# Shaping a minibinder for a rubrerythrin-domain protein

A tyrosine stands out at this binding site, offering both an aromatic ring to lean on and a hydroxyl for hydrogen bonding. It belongs to our target, a rubrerythrin diiron-binding domain-containing protein from unclassified Candidatus Cloacimonadota. The binder is a 63-residue design with three helices. All structures and binding effects here are computed, not measured.

Target sequence: MNNLSVNEVVEFALNIERNGKEFYEKALTRKDLSPQAKELLTKLRNEEIKHEAYFKTLGERQDLNEYMDPDGFSQTSSYLNSIVKAHIFNKPGAAVKLATEAKSMEEILKFAMQFEKDTLLYFHSLKEKTNNETAAKAVDAIIKEEIKHLEILGNYLDNL

Starting binder: MTLIEFQEMVLERAENGELTHDEIMMDMIPILIGMALSKPTKEQQEEQNYYLERILDIWQEMQ

This is the structural model for those sequences.
């Protein structure tokens, strides 16, 4: 826990993307989906498939390692780990359980919203922990891109 | 491979047109997390910033 490496960070991302894919796959088996919701969930599932495949390829790189100062690494990794552990899709099987237990398409979309919110919280938390203005700018740019997903989901929820 | 070597590889692939907009964004995520988790020397930080700035510039110019 004290010694996160780039490989371990990639493994966290891979698990989140895999669980997101599984959530959307299970949600797409529902019979109460409008054509518009099916189209949105399909798009989101396909993005998670691409992201999972990409992080899996990165995770297979045995040579990814890093300069990690134990003192700085320990403080930052503990905080980021806490945010990851609170992520709605963090544990294996959690995403499928939520999709299975959801009572409506509205609940499915609200869980998808929570997934995007938890992911955005992670990026904001990463920004707060970086002491690097160049890194902070890049995190901000990623946050702006991911907010577009939240807006799309919110619009679908408003039109139910 | 070190974090800086990974950043260099990502920049090279982005410059050669081998990565989509989404793929570059996904590569930046482990770079940014690694940068937040590392404690580089001043020289290492300057090199990390150089590669990240170039990667970000390419990414923001795409679509």
């Amino acid at each position: 826990m004290n010694n996160l490496s780039v490989n371990e960070v990639v493994e966290f991302a891979l698990n989140i993307e895999r669980n997101g894919k599984e959530f959307y796959e299970k949600a797409l088996t529902r019979k109460d989906l409008s054509p518009q919701a099916k189209e949105l969930l399909t798009k989101l599932r396909n993005e998670e498939i691409k992201h999972e495949a990409y992080f899996k390829t990165l995770g297979e790189r045995q040579d990814l390692n890093e300069y990690m100062d134990p003192d700085g690494f320990s403080q930052t990794s503990s905080y980021l780990n806490s945010i990851v552990k609170a992520h709605i899709f963090n544990k294996p099987g959690a995403a499928v359980k939520l999709a299975t237990e959801a009572k409506s398409m509205e609940e499915i979309l609200k869980f998808a919203m929570q997934f995007e919110k938890d992911t955005l919280l992670y990026f904001h938390s990463l920004k707060e922990k970086t002491n690097n203005e160049t890194a902070a700018k890049a995190v901000d740019a990623i946050i702006k891109e991911e907010i577009k997903h939240l807006e799309i989901l919110g619009n679908y929820l408003d039109n139910l | 491979m070190t974090l800086i070597e990974f950043q260099e590889m990502v920049l090279e692939r982005a410059e050669n047109g081998e990565l989509t907009h989404d793929e570059i964004m996904m590569d930046m995520i482990p770079i940014l997390i690694g940068m937040a988790l590392s404690k580089p020397t001043k020289e290492q930080q300057e090199e990390q910033n150089y590669y990240l700035e170039r990667i970000l510039d390419i990414w923001q110019e795409m679509q």

Mutations are always in the binder. Each mutant is built on and compared with the parent, meaning the best design so far.

## Glu23Asp and Leu52Glu

Q: Is Glu23Asp with Leu52Glu a predicted gain, loss or neutral change for binding?

A: A large predicted loss. In the parent, Glu23 on helix 2 rests against target Tyr54, and Leu52 on helix 3 against target Thr134, Ala135 and Ala138. The mutant cannot be placed reliably. A charge on that largely nonpolar patch is a plausible culprit.

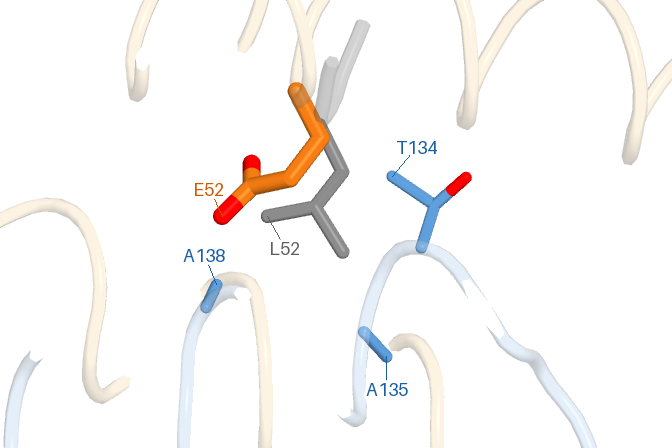
Leu52Glu, with the old side chain gray, the new one orange, and target Thr134, Ala135 and Ala138 blue. In every panel, a dashed line is a polar contact in that particular model; some don't hold up in repeat predictions, and the text doesn't count them.

## Asp22Leu and Leu37Pro

Q: With Asp22Leu and Leu37Pro, would the complex be more or less stable?

A: Much less stable, by prediction, with no dependable binding arrangement. The parent's Asp22 hydrogen-bonds to target His51, while Leu37 meets target Met68 and Ser77. Leucine's side chain cannot make that bond, and proline may distort helix 2.

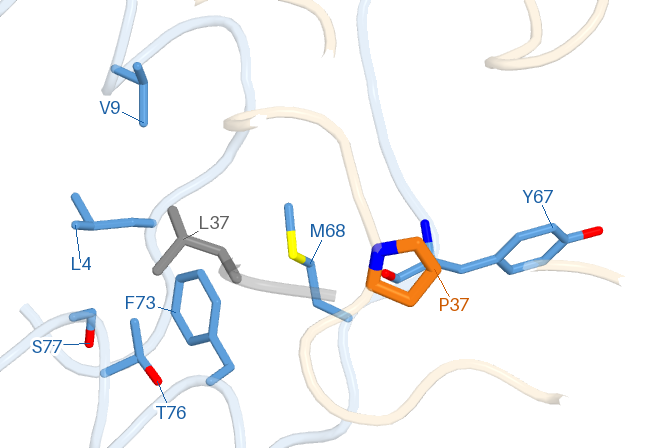
Leu37Pro, laid onto the parent's pose, near target Met68, Phe73 and Ser77.

## Ile33Glu and Gln45Glu

Q: Do Ile33Glu and Gln45Glu improve or worsen binding?

A: They sharply worsen predicted binding, leaving the binder's position uncertain. Ile33 on helix 2 originally nestles against target Val9 and Tyr122, whereas Gln45 only grazes target Asn132. Burying a charge at position 33 seems the likelier problem.

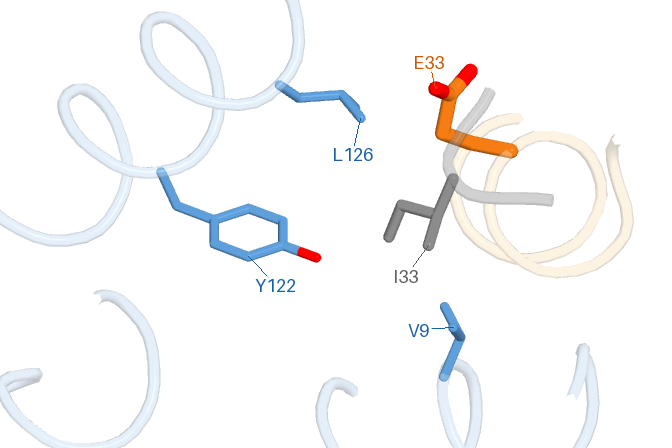
Ile33Glu beside target Val9, Tyr122 and Leu126.

## Asp27Leu, Ile33Asn and Leu52Ser

Q: Do Asp27Leu, Ile33Asn and Leu52Ser strengthen the binder's hold?

A: No, predicted binding gets far weaker, and no convincing complex emerges. The mutations remove Asp27, which hydrogen-bonds to target Tyr54, and turn two hydrophobic interface residues polar. Any of them could contribute.

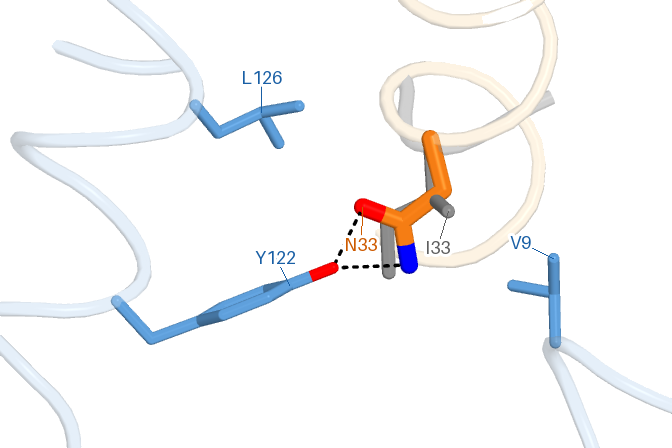
Ile33Asn beside target Val9, Tyr122 and Leu126.

## Lys39Asp and Glu53Lys

Q: Does Lys39Asp with Glu53Lys count as gain, loss or neutral?

A: Neutral in the prediction, so the parent stays. Binder loop position 39 trades a salt bridge with target Asp69 for a like-charge pairing. On helix 3, position 53 loses its hydrogen bond to target Thr134. Neither polar link appears essential.

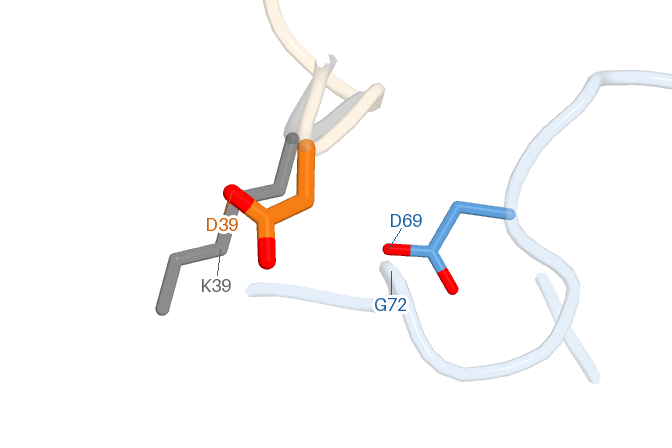
Lys39Asp near target Asp69 and Gly72.

## Asp22Asn and Ala36Asn

Q: Would Asp22Asn and Ala36Asn make the complex more or less stable?

A: Far less stable, as modelled. In the parent's helix 2, Asp22 bonds to target His51 and Ala36 brushes target Thr76 and Leu126. Asparagine might fit poorly beside that leucine, but without a trustworthy mutant complex the cause stays open.

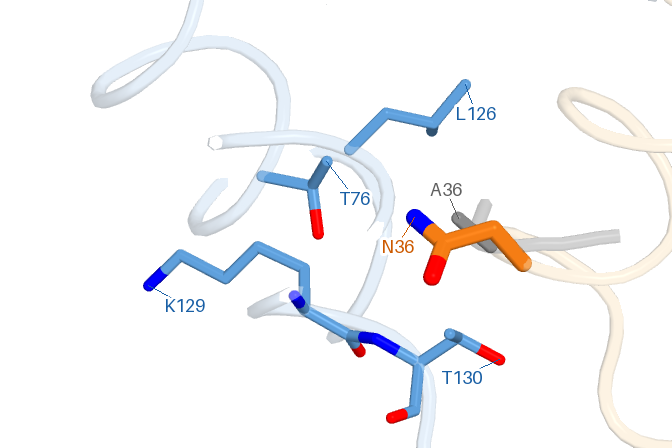
Ala36Asn among target Thr76, Leu126, Lys129 and Thr130.

## Pro30Val, Leu37Met and Glu53Leu

Q: Is binding improved or worsened by Pro30Val, Leu37Met and Glu53Leu?

A: Neither; the prediction looks neutral, and the parent stays. Position 30 shifts from target Val10 and Leu58 to Met68, and position 37 from target Met68 and Ser77 to Leu4 and Val9. Leu53 touches target Thr134 without the old hydrogen bond. Gains and losses may cancel.

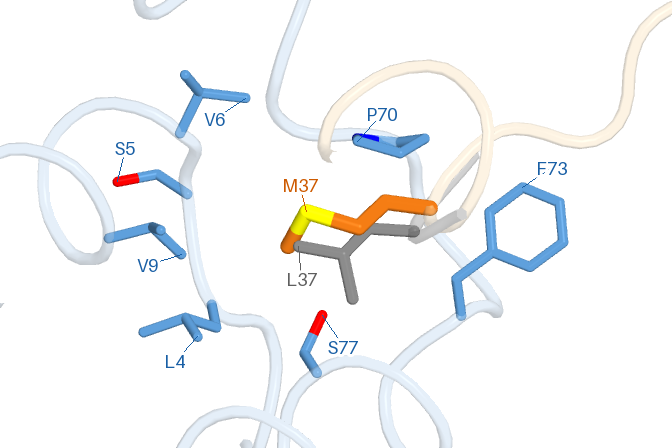
Leu37Met near target Leu4, Val9 and Ser77.

## Met25Ile and Ser38Ile

Q: Do Met25Ile and Ser38Ile tighten the binder's grip?

A: No, predicted binding gets weaker. Ile25 retains methionine's partners, target Ile142 and Glu145. Loop position 38 goes from skimming target Tyr67 to pressing against Val6 and Met68, while binder Leu37 swaps target Met68 for Val9. These contacts do not readily explain the decline.

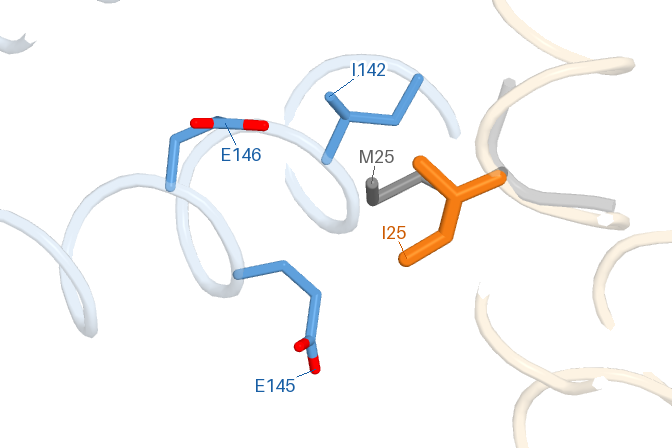
Met25Ile beside target Ile142, Glu145 and Glu146.

## Pro30Ile and Ser38Ile

Q: Gain, loss or neutral: where does Pro30Ile with Ser38Ile fall?

A: A predicted gain, and both mutations enter the parent. Where proline met target Val10 and Leu58, Ile30 meets target Val9, Val10 and Phe55. Ile38 reaches target Met68. Isoleucine may fill the hydrophobic space at position 30 better than proline, though neither mutation is tested alone.

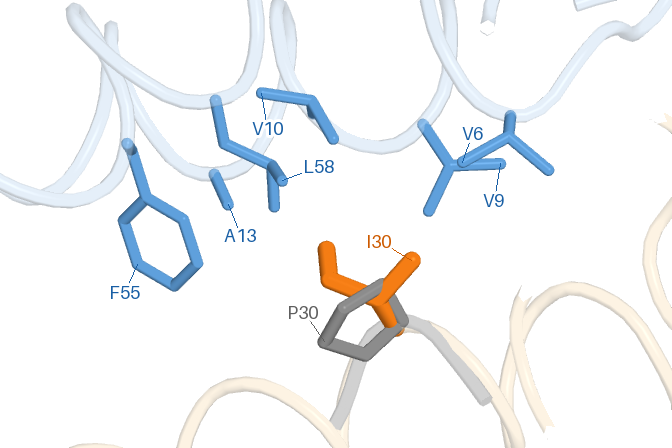
Pro30Ile among target Val9, Val10, Phe55 and Leu58.

## Ile30Leu, Lys39Pro and Leu56Ala

Q: If Ile30Leu, Lys39Pro and Leu56Ala go in, is the complex more or less stable?

A: Less stable, by prediction. Leu30 keeps target Val10 and Phe55 but exchanges Val9 for Leu58. Pro39 gives up a faint touch on target Gly72, and Ala56 cannot reach target Lys137 and Ala138 as leucine did. That lost helix 3 packing may matter.

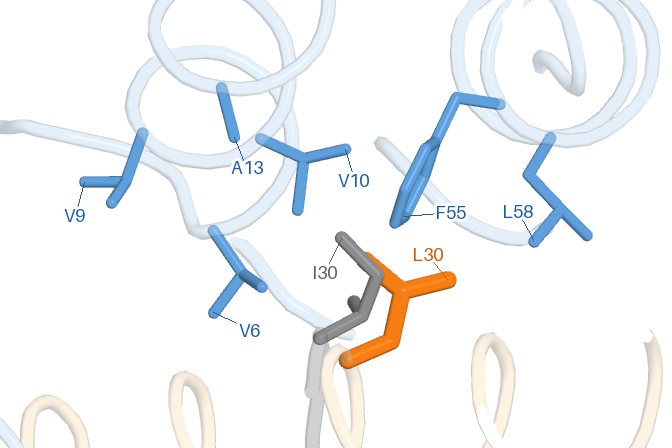
Ile30Leu among target Val9, Val10, Phe55 and Leu58.

## Glu5Arg, Ile29Met and Leu52Ala

Q: Do Glu5Arg, Ile29Met and Leu52Ala help or hurt binding?

A: They hurt predicted binding badly. Arg5 removes a like-charge pairing with target Glu66, but Met29 loses target Ile142 while keeping Phe123. Of leucine's former patch, Ala52 only grazes target Thr134. Thinner hydrophobic packing probably outweighs any electrostatic relief.

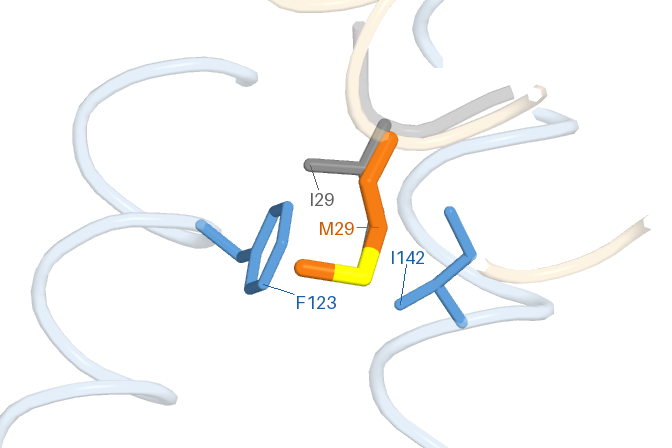
Ile29Met beside target Phe123 and Ile142.

## Ile29Val and Leu32Met

Q: Does the binder hold on more strongly with Ile29Val and Leu32Met?

A: No, modelled binding weakens. The shorter Val29 keeps target Phe123 but loses Ile142, and Met32 keeps target Ala138 and Val139 but loses Ala135. Both remain hydrophobic, suggesting that shape matters along this stretch of helix 2.

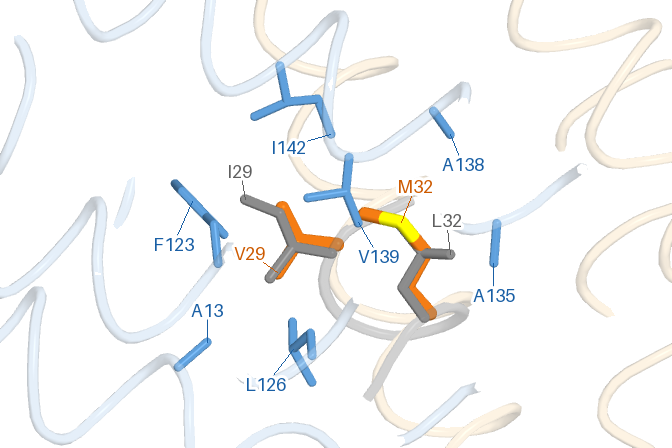
Ile29Val and Leu32Met facing target Phe123, Ala135, Ala138, Val139 and Ile142.

## Met9Leu, Ala36Leu and Leu37Met

Q: Are Met9Leu, Ala36Leu and Leu37Met together a gain, a loss or neutral?

A: A predicted gain, and all three carry forward. Where alanine made only glancing contact, Leu36 settles against target Thr76, Leu126, Lys129 and Thr130, with a backbone hydrogen bond to that Thr76. Met37 exchanges target Ser77 for Phe73, and Leu9 remains peripheral. Fuller packing at this end of helix 2 is a reasonable explanation.

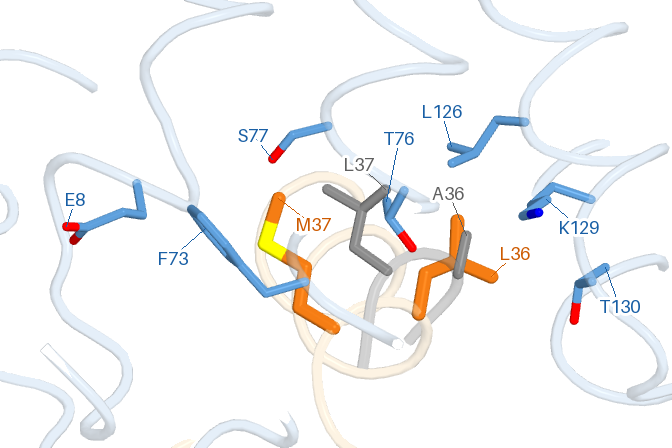
Ala36Leu and Leu37Met among target Phe73, Thr76, Leu126, Lys129 and Thr130.

## His21Trp, Asp22Thr and Leu36Met

Q: Would His21Trp, Asp22Thr and Leu36Met leave the complex more or less stable?

A: Much less stable in the prediction. Trp21 leans more fully on target Glu145, but Thr22 loses the hydrogen bond to target His51. Met36 keeps target Leu126 and Thr130 while releasing Thr76 and Lys129. Either loss could contribute.

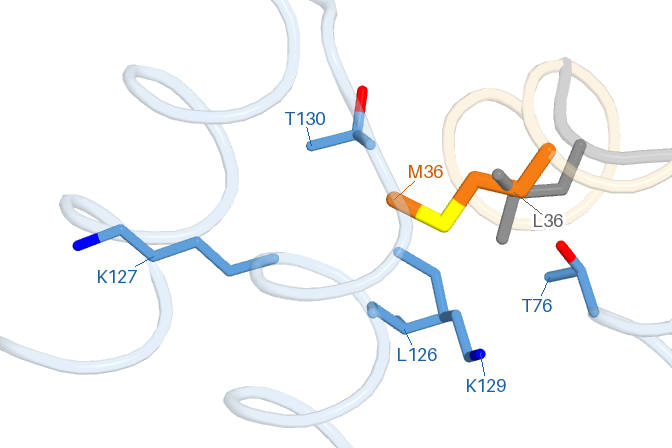
Leu36Met among target Thr76, Leu126, Lys129 and Thr130.

## Leu3Met, Gln44Tyr and Gln45His

Q: Do Leu3Met, Gln44Tyr and Gln45His improve or worsen binding?

A: They worsen predicted binding. On helix 1, Met3 reaches target Val6 but loses a backbone hydrogen bond to target Glu66. Position 44 still has no lasting partner, while His45 gains a hydrogen bond to target Asn132. This mixed picture offers no clear cause.

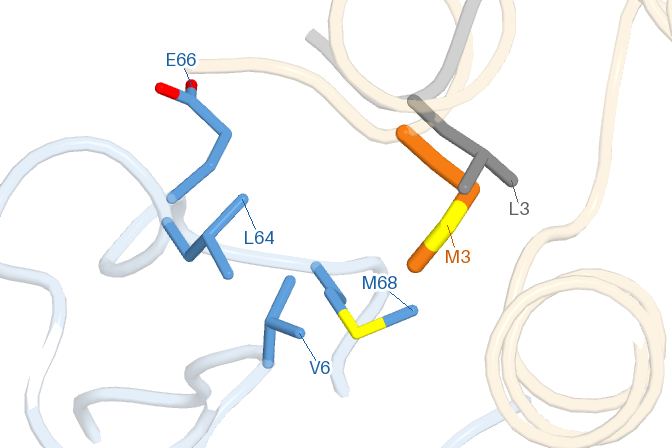
Leu3Met near target Val6, Leu64 and Glu66.

## Phe6Trp and Trp59Phe

Q: Do Phe6Trp and Trp59Phe strengthen the binder's hold?

A: Yes, predicted binding strengthens, making this the new parent. Trp6 on helix 1 keeps target Leu58 and trades Gln62 for the nonpolar Val6. Phe59 on helix 3 releases target Ile142, which binder Ile29 picks up. Binder Ile33 and Met37 also gain target Phe12, hinting that the swaps help seat helix 2.

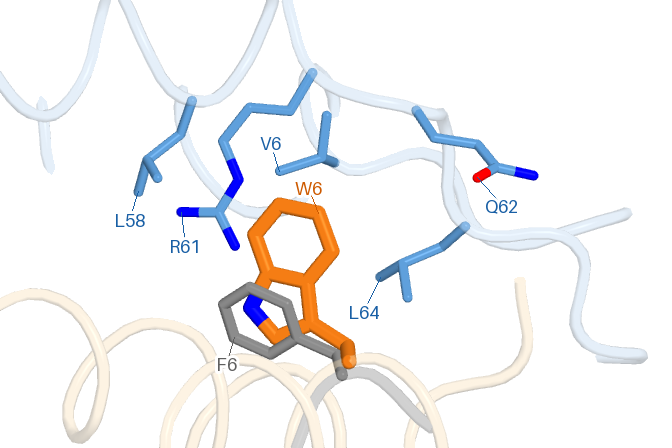
Phe6Trp beside target Val6, Leu58 and Gln62.

## Trp6Phe and Met37Leu

Q: Is Trp6Phe with Met37Leu a gain, a loss or neutral?

A: A predicted loss. Both restore starting residues. Phe6 meets target Leu64 instead of Val6 and Leu58, while Leu37 gives up target Phe12 and Phe73 and picks up Ser77. Tryptophan and methionine may reach these hydrophobic surfaces more easily.

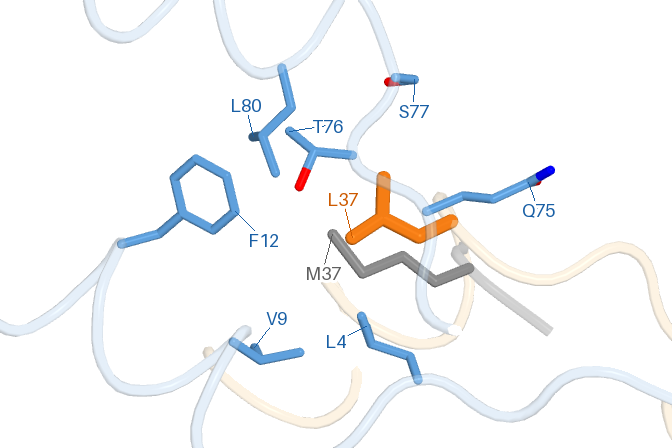
Met37Leu near target Leu4, Phe12, Thr76 and Ser77.

## Leu36Met and Lys39Glu

Q: With Leu36Met and Lys39Glu, would the complex be more or less stable?

A: Far less stable, as computed. Met36 retains leucine's partners, Glu39 loses contact with target Asp69, and binder Ile33 loses target Phe12. Charge repulsion is possible, but an earlier mutant carrying Lys39Asp came out neutral. The contacts leave the size of this drop unexplained.

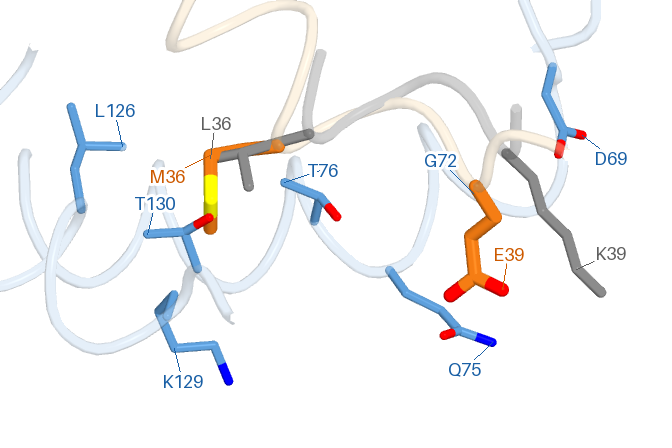
Leu36Met and Lys39Glu near target Asp69, Gly72, Thr76 and Leu126.

## Ile29Lys, Asn49Gln and Leu52Ser

Q: Is binding better or worse with Ile29Lys, Asn49Gln and Leu52Ser?

A: Predicted binding is far worse. Lys29 keeps target Phe123 and Ile142 and adds a salt bridge to target Glu146, which may not repay the cost of a charge in hydrophobic surroundings. Gln49 loses the hydrogen bond to target Asn132, and Ser52 gives up nearly all of leucine's packing.

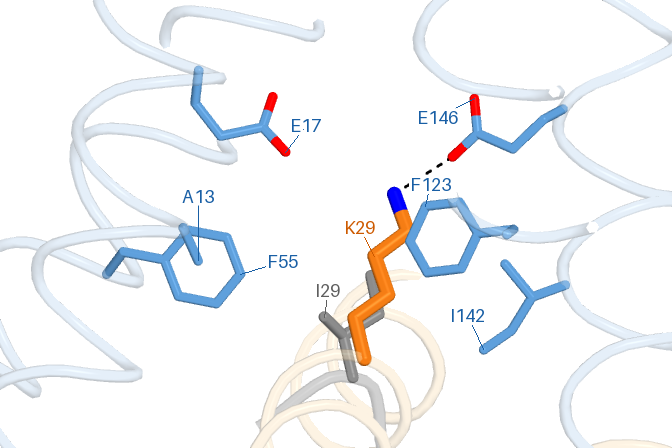
Ile29Lys among target Phe123, Ile142 and Glu146.

## The resulting design

The best design is the mutant that introduces Phe6Trp and Trp59Phe, inheriting Met9Leu, Pro30Ile, Ala36Leu, Leu37Met and Ser38Ile. Its predicted binding is far better than the starting binder's, and its interface is modelled with confidence.

Final binder: MTLIEWQELVLERAENGELTHDEIMMDMIIILIGMLMIKPTKEQQEEQNYYLERILDIFQEMQ

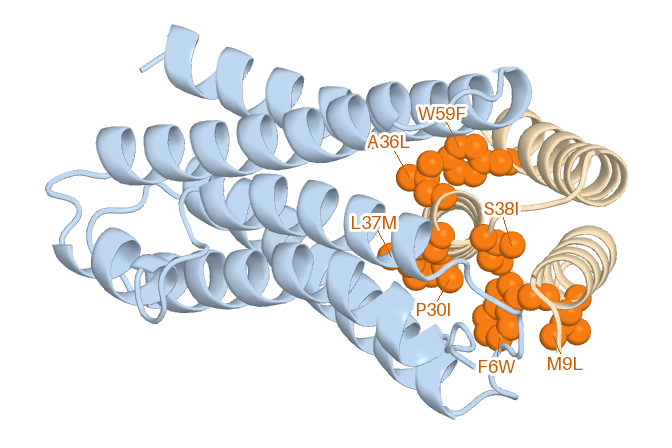
The whole final complex, with the target pale blue, the binder pale orange and side chains that differ from the start as orange spheres.

## What this target wants from a binder

The predictions favor a closely fitted hydrophobic face on helix 2. Ile29 meets target Phe123 and Ile142, Ile30 meets target Val9, Val10 and Phe55, Leu32 meets target Ala135, Ala138 and Val139, and Ile33 meets target Val9 and Phe12. Farther along, Leu36 spans target Thr76 and Leu126, while Met37 reaches target Phe12 and Phe73. Binder Met26 and Asp27 engage the target's Tyr54, the latter by hydrogen bond.

On the flanking helices, the predictions favor a large aromatic at position 6, leucines at 52 and 56 around target Ala138, and phenylalanine at 59 alongside Trp6. Because the mutations arrive in groups, each single-position preference is an inference.

The modelled results argue against polar or charged side chains at binder positions 29, 33 and 52, shrinking Leu52 or Leu56, replacing Asp22, and proline at 37. Even conservative swaps deserve care, as both mutants carrying Leu36Met fare far worse. An added salt bridge or hydrogen bond does not guarantee better predicted binding here; well-shaped nonpolar packing appears to count for more.